The target is a MarR family EPS-associated transcriptional regulator from Pseudomonadota.

Target sequence: MTSRQAKIQEDTNYRVMRMLEENPDLTQRELAEKLGVSVGGLNYCLKALTEKGLVKMQNFANSKNKFGYVYVLTPRGIAEKAQLTGNFLKRKMEEYEALKAEIEALKKEVTKKPQQQESR

Starting nanobody, numbered sequentially along the chain: QVQLVESGGGLVQAGGSLRLSCGASGTDIDFYNMGWYRQASGKQRELVASILGIGFTNYADSVKGRFTISRDNAKNTVYLQMNSLKPEDTAVYYCKALEYSRDDVVDYWGQGTQVTVSS

This is the structural model for those sequences.
Amino acid sequence: MTSRQAKIQEDTNYRVMRMLEENPDLTQRELAEKLGVSVGGLNYCLKALTEKGLVKMQNFANSKNKFGYVYVLTPRGIAEKAQLTGNFLKRKMEEYEALKAEIEALKKEVTKKPQQQESR
Amino acid sequence: QVQLVESGGGLVQAGGSLRLSCGASGTDIDFYNMGWYRQASGKQRELVASILGIGFTNYADSVKGRFTISRDNAKNTVYLQMNSLKPEDTAVYYCKALEYSRDDVVDYWGQGTQVTVSS
Repeated sequence: MTSRQAKIQEDTNYRVMRMLEENPDLTQRELAEKLGVSVGGLNYCLKALTEKGLVKMQNFANSKNKFGYVYVLTPRGIAEKAQLTGNFLKRKMEEYEALKAEIEALKKEVTKKPQQQESR
Repeated sequence: QVQLVESGGGLVQAGGSLRLSCGASGTDIDFYNMGWYRQASGKQRELVASILGIGFTNYADSVKGRFTISRDNAKNTVYLQMNSLKPEDTAVYYCKALEYSRDDVVDYWGQGTQVTVSS
């Protein structure tokens, strides 16, 4: 896994943990929709987080539906999410600076391009 | 809208093997926790095996080590590999898909496939 892919995966995992913390009752469909990711990508993250003990499955179903689960953060997951907040913010600030630079370049292009003589 | 169709049932000698398939249409099985149930004549329907959207599996004690549930998301299909079959495994096998929403539980059932294990 490249360094860039590892950072993207870390950010995705962070977004999943944050959404679970804010919305503890969501289904996998609802999580995927709110995060704007494929269900396959979400399931990969949930599996990894569950295997690491950062997320646990909580049975939501009555006895009739023995394999109905929602996903919740563990205390370790809350702590890990808190530790990742700084990294996530740093990467978002980098994205902001890159976007800011692009916008500044576009602004120069607009003011630099030849324009019709002001006339009439 | 969602439809589940089981196949692969039949008559088999004790000690033999069968693979059941549950093909889904109208949805992507990735959204669902999937399960296989069975119902022997005169008995209540019982959960045999389940596989979650994230891939974790669970089995009834009576089938552990003999049955394996799996999914192929590209084919939108769930399988039940049944090995070392016993006459006690004779039943109609049903596929079930389960999704939780915020305030509701939605489930879907297939029509079932007969498995008969002769001694």

However plausible they look, the structures and binding effects described here are computed predictions, not measurements.

The first trial pairs p.Asn33His with p.Ile54Val and is predicted to weaken binding sharply. In the starting nanobody, our baseline, Asn33 in CDR1 rests against target Phe67 and hydrogen-bonds to its backbone. Ile54 in CDR2 nestles among target Asn43, Leu46, Lys47 and Tyr71. Histidine may be too bulky for that hydrogen bond, or valine too short for its niche, but the variant has no reliable placement to inspect.

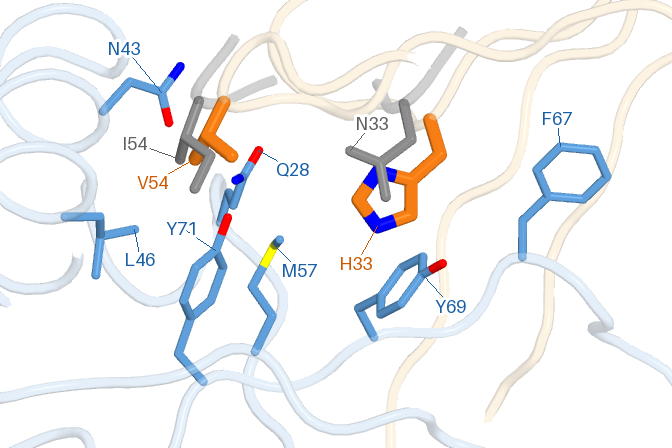
The p.Ile54Val and p.Asn33His swaps near target Asn43, Leu46, Phe67 and Tyr71, with old side chains gray, new ones orange and target residues blue. Only one of the repeated predictions is pictured each time, with dashes for its possible hydrogen bonds; some don't hold up in repeat predictions, and the text doesn't count them.

Trial 2, p.Ile54Trp with p.Arg102Asn, is expected to reduce affinity greatly, and its bound position is uncertain. Arg102 in CDR3 has no consistent partner in the baseline, so suspicion falls on the tryptophan, whose double ring may crowd the space isoleucine fills.

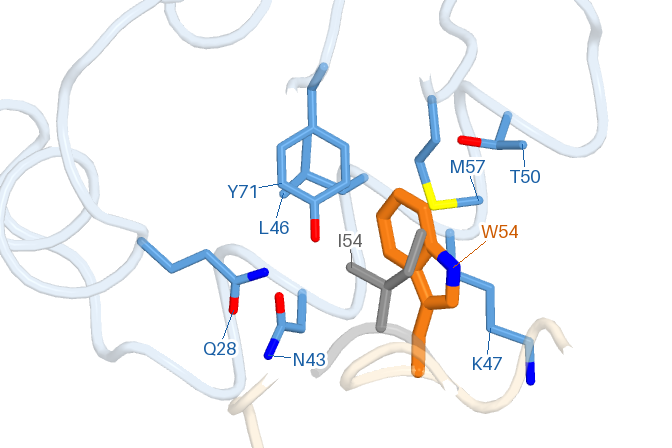
The p.Ile54Trp swap beside target Asn43, Leu46, Lys47 and Tyr71.

With p.Thr27Ile and p.Gly35Ser, trial 3 is predicted to weaken binding severely. These CDR1 residues only graze the target, Thr27 at Arg29 and Gly35 at Phe67, and the variant cannot be placed reliably. Such light contacts do not explain the loss, though adding a side chain at 35 could disturb the nanobody's own packing.

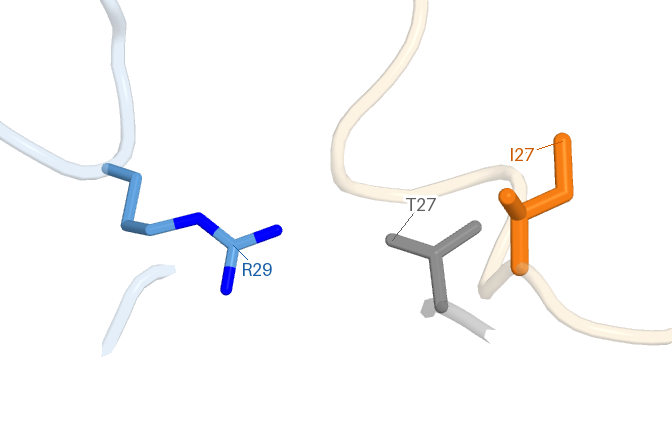
The p.Thr27Ile swap near target Arg29.

Trial 4 introduces p.Leu98Lys and p.Ser101Lys in CDR3, and affinity is expected to fall steeply. In the baseline, Leu98 lies against target Asn65 and Phe67, while Ser101 skims target Thr27 and Glu30. No dependable complex emerges. Replacing a greasy neighbor of the Phe67 ring with a charged one is a plausible cost.

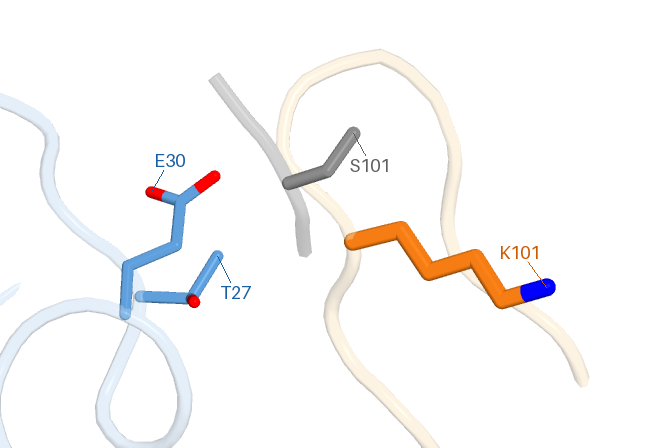
The p.Ser101Lys swap near target Thr27 and Glu30.

In trial 5, p.Gly35Tyr and p.Tyr100Phe are predicted to weaken binding markedly, leaving the binding mode unresolved. Tyr100 in CDR3 leans on target Phe60 and Gly68, and phenylalanine removes only its hydroxyl. The more drastic change is at 35, where a large ring may not fit so near target Phe67.

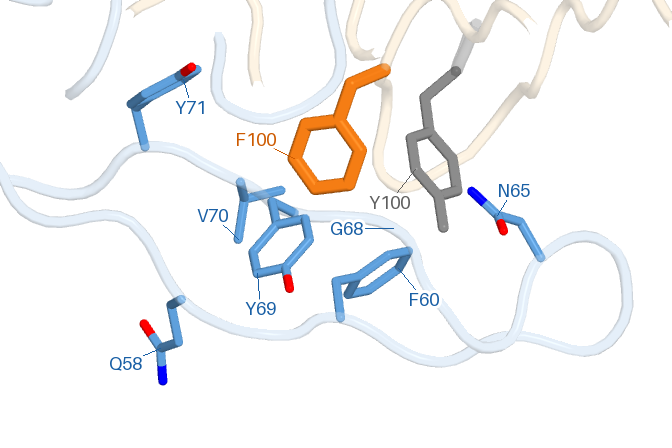
The p.Tyr100Phe swap among target Phe60, Asn65, Gly68 and Tyr69.

Trial 6 combines p.Phe31Tyr, p.Leu52Val and p.Gly53Asp, which are expected to reduce affinity. In the baseline, Phe31 in CDR1 covers target Arg29 and Val39. In CDR2, Leu52 meets target Met57 and Tyr69, and the Gly53 backbone hydrogen-bonds to target Asn43. Valine shortens the reach at 52 and aspartate adds charge at 53, but without a trustworthy complex neither can be singled out.

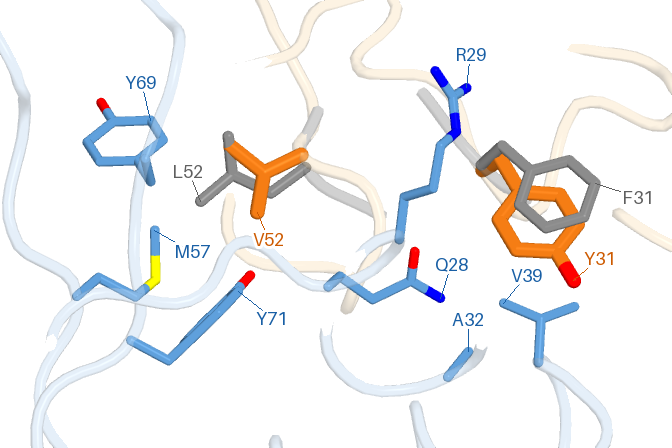
The p.Leu52Val and p.Phe31Tyr swaps near target Arg29, Val39, Met57 and Tyr69.

The swaps of trial 7, p.Leu52Ile, p.Ile54Phe and p.Tyr100Val, are predicted to weaken binding. All put nonpolar side chains at existing contact points, yet the variant finds no convincing position. Shape may matter as much as greasiness here: isoleucine branches closer to the backbone than leucine, and phenylalanine is flat and rigid.

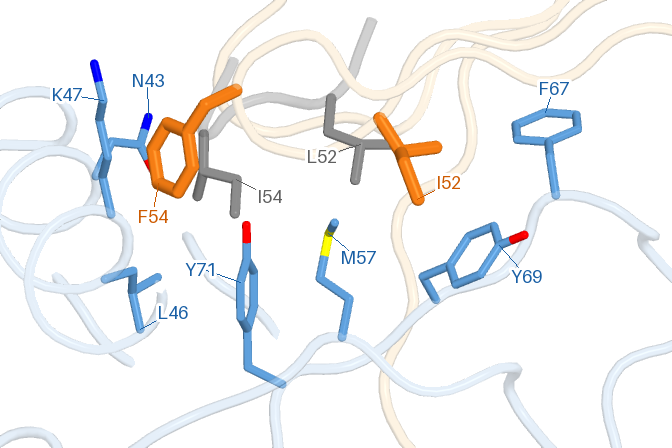
The p.Ile54Phe and p.Leu52Ile swaps near target Leu46, Lys47, Met57 and Tyr69.

Trial 8 makes p.Leu52Val and p.Ile54Gln, and is expected to reduce affinity substantially. The pair shortens the side chain facing target Met57 and Tyr69 and puts a polar amide where isoleucine meets target Leu46. This probably erodes CDR2's hydrophobic contact, although the new arrangement is uncertain.

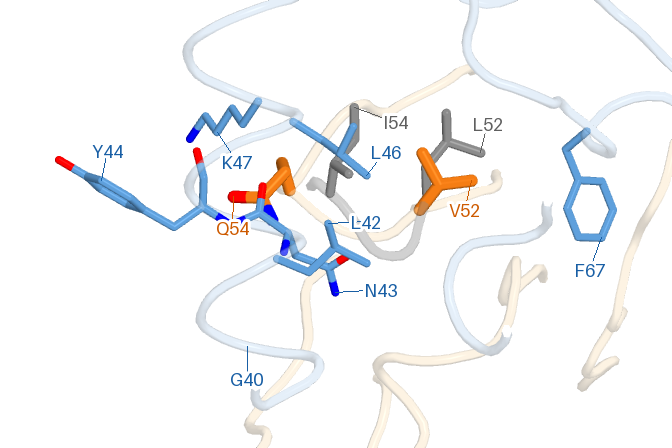
The p.Ile54Gln and p.Leu52Val swaps, laid onto the earlier design's pose, near target Asn43, Leu46, Lys47 and Phe67.

For trial 9, p.Ile54Thr joins p.Tyr100Phe, and the pair is predicted to weaken binding drastically, again with no reliable placement. Threonine branches like isoleucine but is smaller and polar, likely a poorer match for target Leu46 and Tyr71. Phe100 has now appeared in two large losses, so it cannot be cleared either.

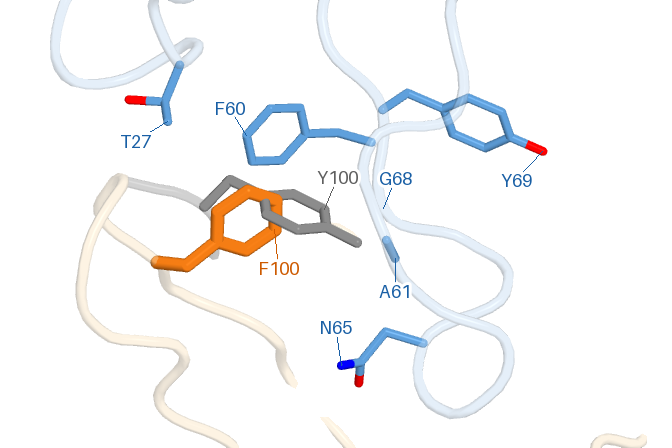
The p.Tyr100Phe swap, laid onto the earlier design's pose, near target Phe60, Gly68 and Tyr69.

Trial 10 brings p.Phe31Ser and p.Tyr100Pro, which are predicted to strengthen binding. Ser31 keeps phenylalanine's contacts with target Arg29 and Val39 and adds a hydrogen bond to Arg29. Pro100 gives up target Phe60 and sits against Gly68 and Tyr69, and its ring may stiffen CDR3 in a useful shape. Elsewhere, binder Arg102 reaches target Pro24, while binder Phe56 leaves target Glu51. Both swaps enter the baseline.

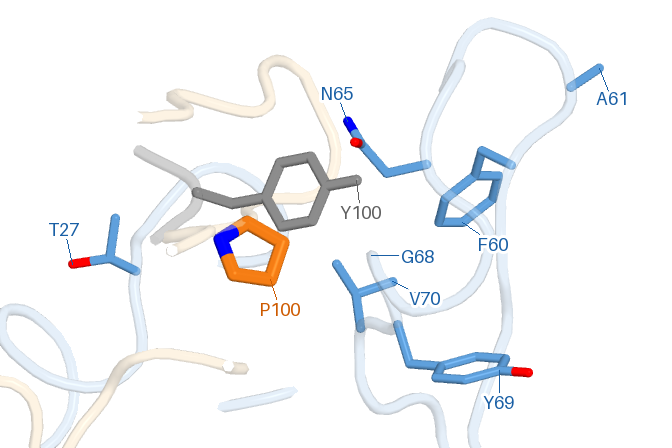
The p.Tyr100Pro swap near target Phe60, Gly68, Tyr69 and Val70.

In trial 11, p.Phe56Tyr, p.Asp103Ser and p.Asp104Thr are expected to enhance affinity. Phe56 in CDR2 touches target Lys47, Thr50 and Met57, and tyrosine keeps Lys47 and Met57 in this model. In CDR3, Asp103 sits close to the equally negative target Asp25, whereas neutral Ser103 merely brushes it. Position 104 has no lasting contact before or after. Relief of charge repulsion is the likeliest explanation, though no swap is tested alone. All three are carried forward.

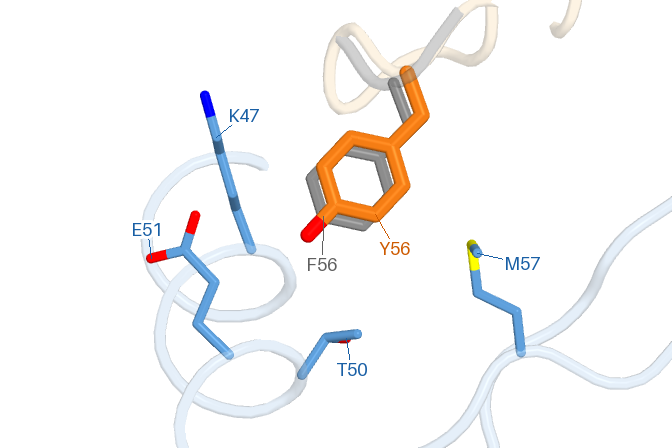
The p.Phe56Tyr swap beside target Lys47, Thr50, Glu51 and Met57.

Trial 12, p.Asn33Ser plus p.Leu52Ile, is predicted to weaken binding considerably. Ser33 still hydrogen-bonds to the target's Phe67 backbone, and Ile52 still meets Met57 and Tyr69. Around them, binder Asp30 and Ser31 lose target Val39, and framework Leu47 loses target Lys66. New contacts also form, including a hydrogen bond from Asp30 to target Asn43. The nanobody may be sitting less snugly, but this mixed picture does not account for so large a drop.

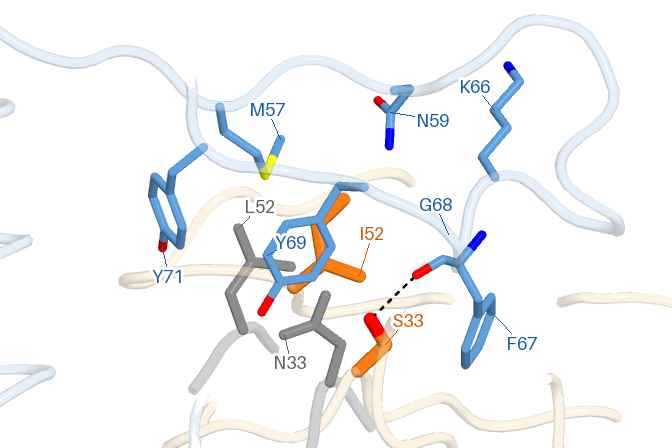
The p.Leu52Ile and p.Asn33Ser swaps near target Met57, Lys66, Phe67 and Tyr69.

With p.Ser31Gly and p.Lys96Arg, trial 13 is expected to reduce affinity sharply. Ser31 rests on target Arg29 and Val39, whereas glycine only skims them and Gln28. Arg96 in CDR3 preserves lysine's hydrogen bond to target Asn65 and its contact with Phe67. The visible loss is therefore at 31, although arginine's larger tip could carry its own cost.

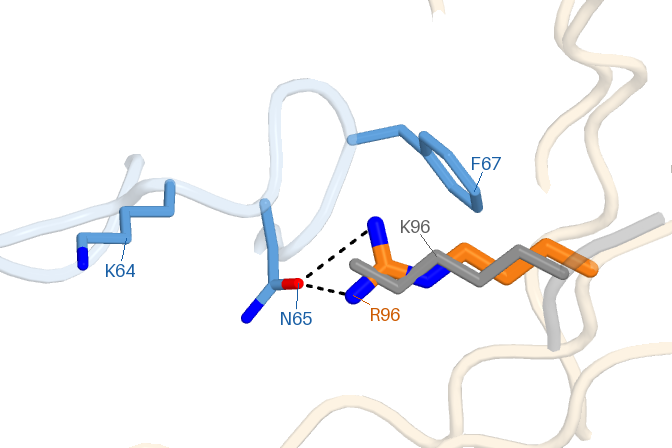
The p.Lys96Arg swap near target Lys64, Asn65 and Phe67.

Trial 14 makes p.Ser31Tyr and p.Gly53Ser, and is predicted to strengthen binding. Tyr31 offers target Arg29 and Val39 a broader surface than serine does. Ser53 exchanges glycine's backbone hydrogen bond to target Asn43 for a bond to Gln28. Nearby, binder Asp30 gains hydrogen bonds to target Asn43 and the Gly40 backbone, and binder Tyr32 gains one to Arg29. This richer polar network plausibly explains the gain, and both swaps join the baseline. Tyr31 also appeared in trial 6, so its companions or the different background probably mattered there.

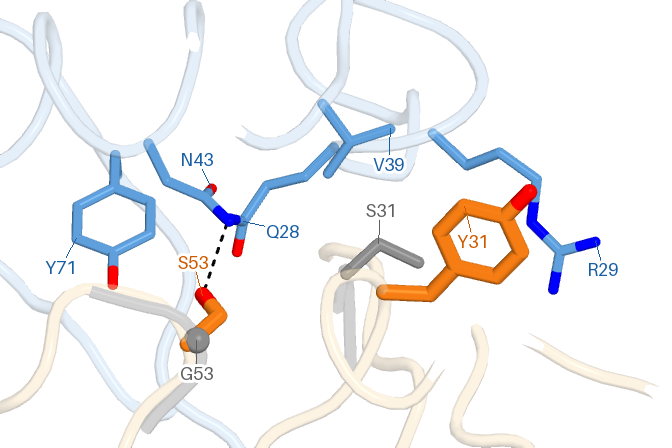
The p.Ser31Tyr and p.Gly53Ser swaps near target Gln28, Arg29, Val39 and Asn43.

Together, p.Met34Phe, p.Leu52Gln and p.Val105Leu in trial 15 are expected to reduce affinity. Position 34 in CDR1 still only grazes target Phe67. In CDR3, Leu105 presses on target Asn65, which valine just brushes. Gln52 keeps leucine's partners, target Met57 and Tyr69, but presents an amide to that largely nonpolar patch. That mismatch may contribute, as may the loss of binder Asp30's new hydrogen bonds to target Gly40 and Asn43.

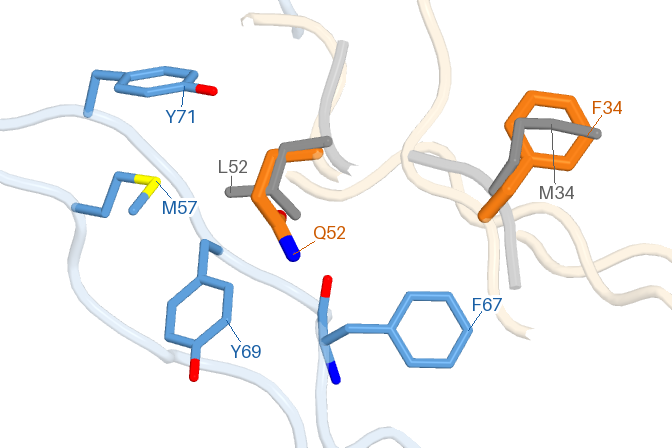
The p.Leu52Gln and p.Met34Phe swaps near target Met57, Phe67, Tyr69 and Tyr71.

Trial 16 applies p.Tyr31Asn, p.Glu99Asp and p.Arg102Leu, and binding is predicted to weaken greatly. In the baseline, Tyr31 covers target Arg29 and Val39, Glu99 in CDR3 touches target Thr27 and forms a salt bridge with Arg29, and Arg102 lies along target Pro24 and Phe60. Each replacement is shorter, and aspartate may fail to reach Arg29 despite keeping the charge. The variant's placement is too uncertain to confirm this.

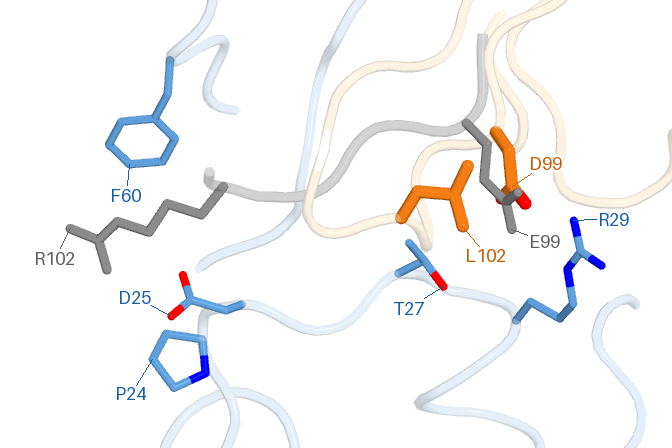
The p.Arg102Leu and p.Glu99Asp swaps, laid onto the earlier design's pose, near target Pro24, Thr27, Arg29 and Phe60.

In trial 17, p.Ile54Ser and p.Ser103Gly are expected to reduce affinity severely, with no credible complex. Ser103 has only a glancing contact with target Asp25, though glycine could loosen CDR3. Small, polar serine at 54 seems the likelier problem, since it would leave much of the space among target Asn43, Lys47 and Tyr71 unfilled.

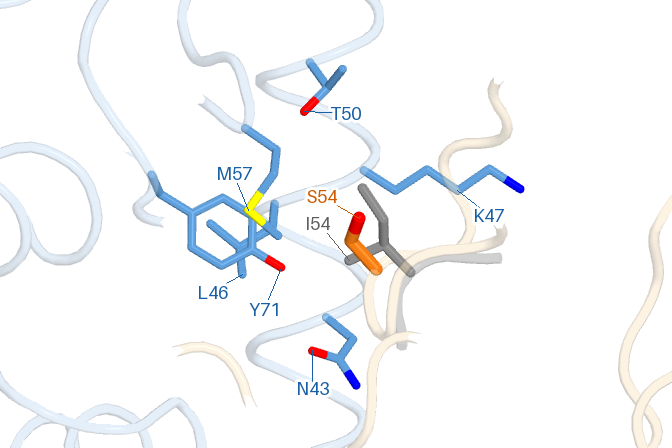
The p.Ile54Ser swap near target Asn43, Leu46, Lys47 and Tyr71.

The best design overall is the one from trial 14. It differs from the start by p.Phe31Tyr, p.Gly53Ser, p.Phe56Tyr, p.Tyr100Pro, p.Asp103Ser and p.Asp104Thr. Its interface is modelled with confidence, and it is predicted to bind far more strongly than the starting nanobody.

Final sequence: QVQLVESGGGLVQAGGSLRLSCGASGTDIDYYNMGWYRQASGKQRELVASILSIGYTNYADSVKGRFTISRDNAKNTVYLQMNSLKPEDTAVYYCKALEPSRSTVVDYWGQGTQVTVSS

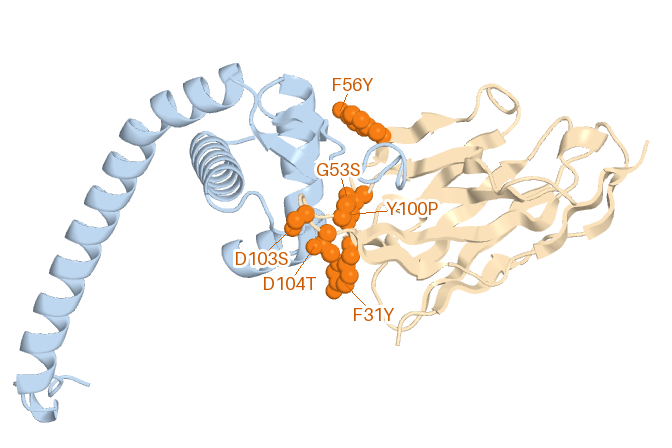
The whole final complex, with the target pale blue, the binder pale orange and side chains that differ from the start as orange spheres.

The predictions favor a binder that surrounds target Phe67, using Asn33 to hydrogen-bond to its backbone and Tyr37, Leu47, Ser50, Lys96 and Leu98 to enclose it. In CDR2 they favor medium-sized aliphatic side chains, Leu52 against target Met57 and Tyr69 and Ile54 against Asn43, Lys47 and Tyr71, with an aromatic ring at 56. Every variant that replaces Leu52 or Ile54 fares worse, although each also carries other swaps.

Around target Arg29, the favored partners are a salt-bridging Glu99, a hydrogen-bonding Tyr32 and a side chain at 31 that also touches Val39, with tyrosine in the best design. Binder Asp30 and Ser53 extend the polar network to target Gly40, Asn43 and Gln28. In CDR3, the models favor proline at 100, the long Arg102 against target Pro24 and Phe60, and neutral serine at 103.

The changes to avoid, judging from these combined swaps, are negative charge beside target Asp25, a side chain at binder position 35, glycine at 31, a charged residue at 98, a shorter acid at 99, and any change of size, shape or polarity at 52 and 54.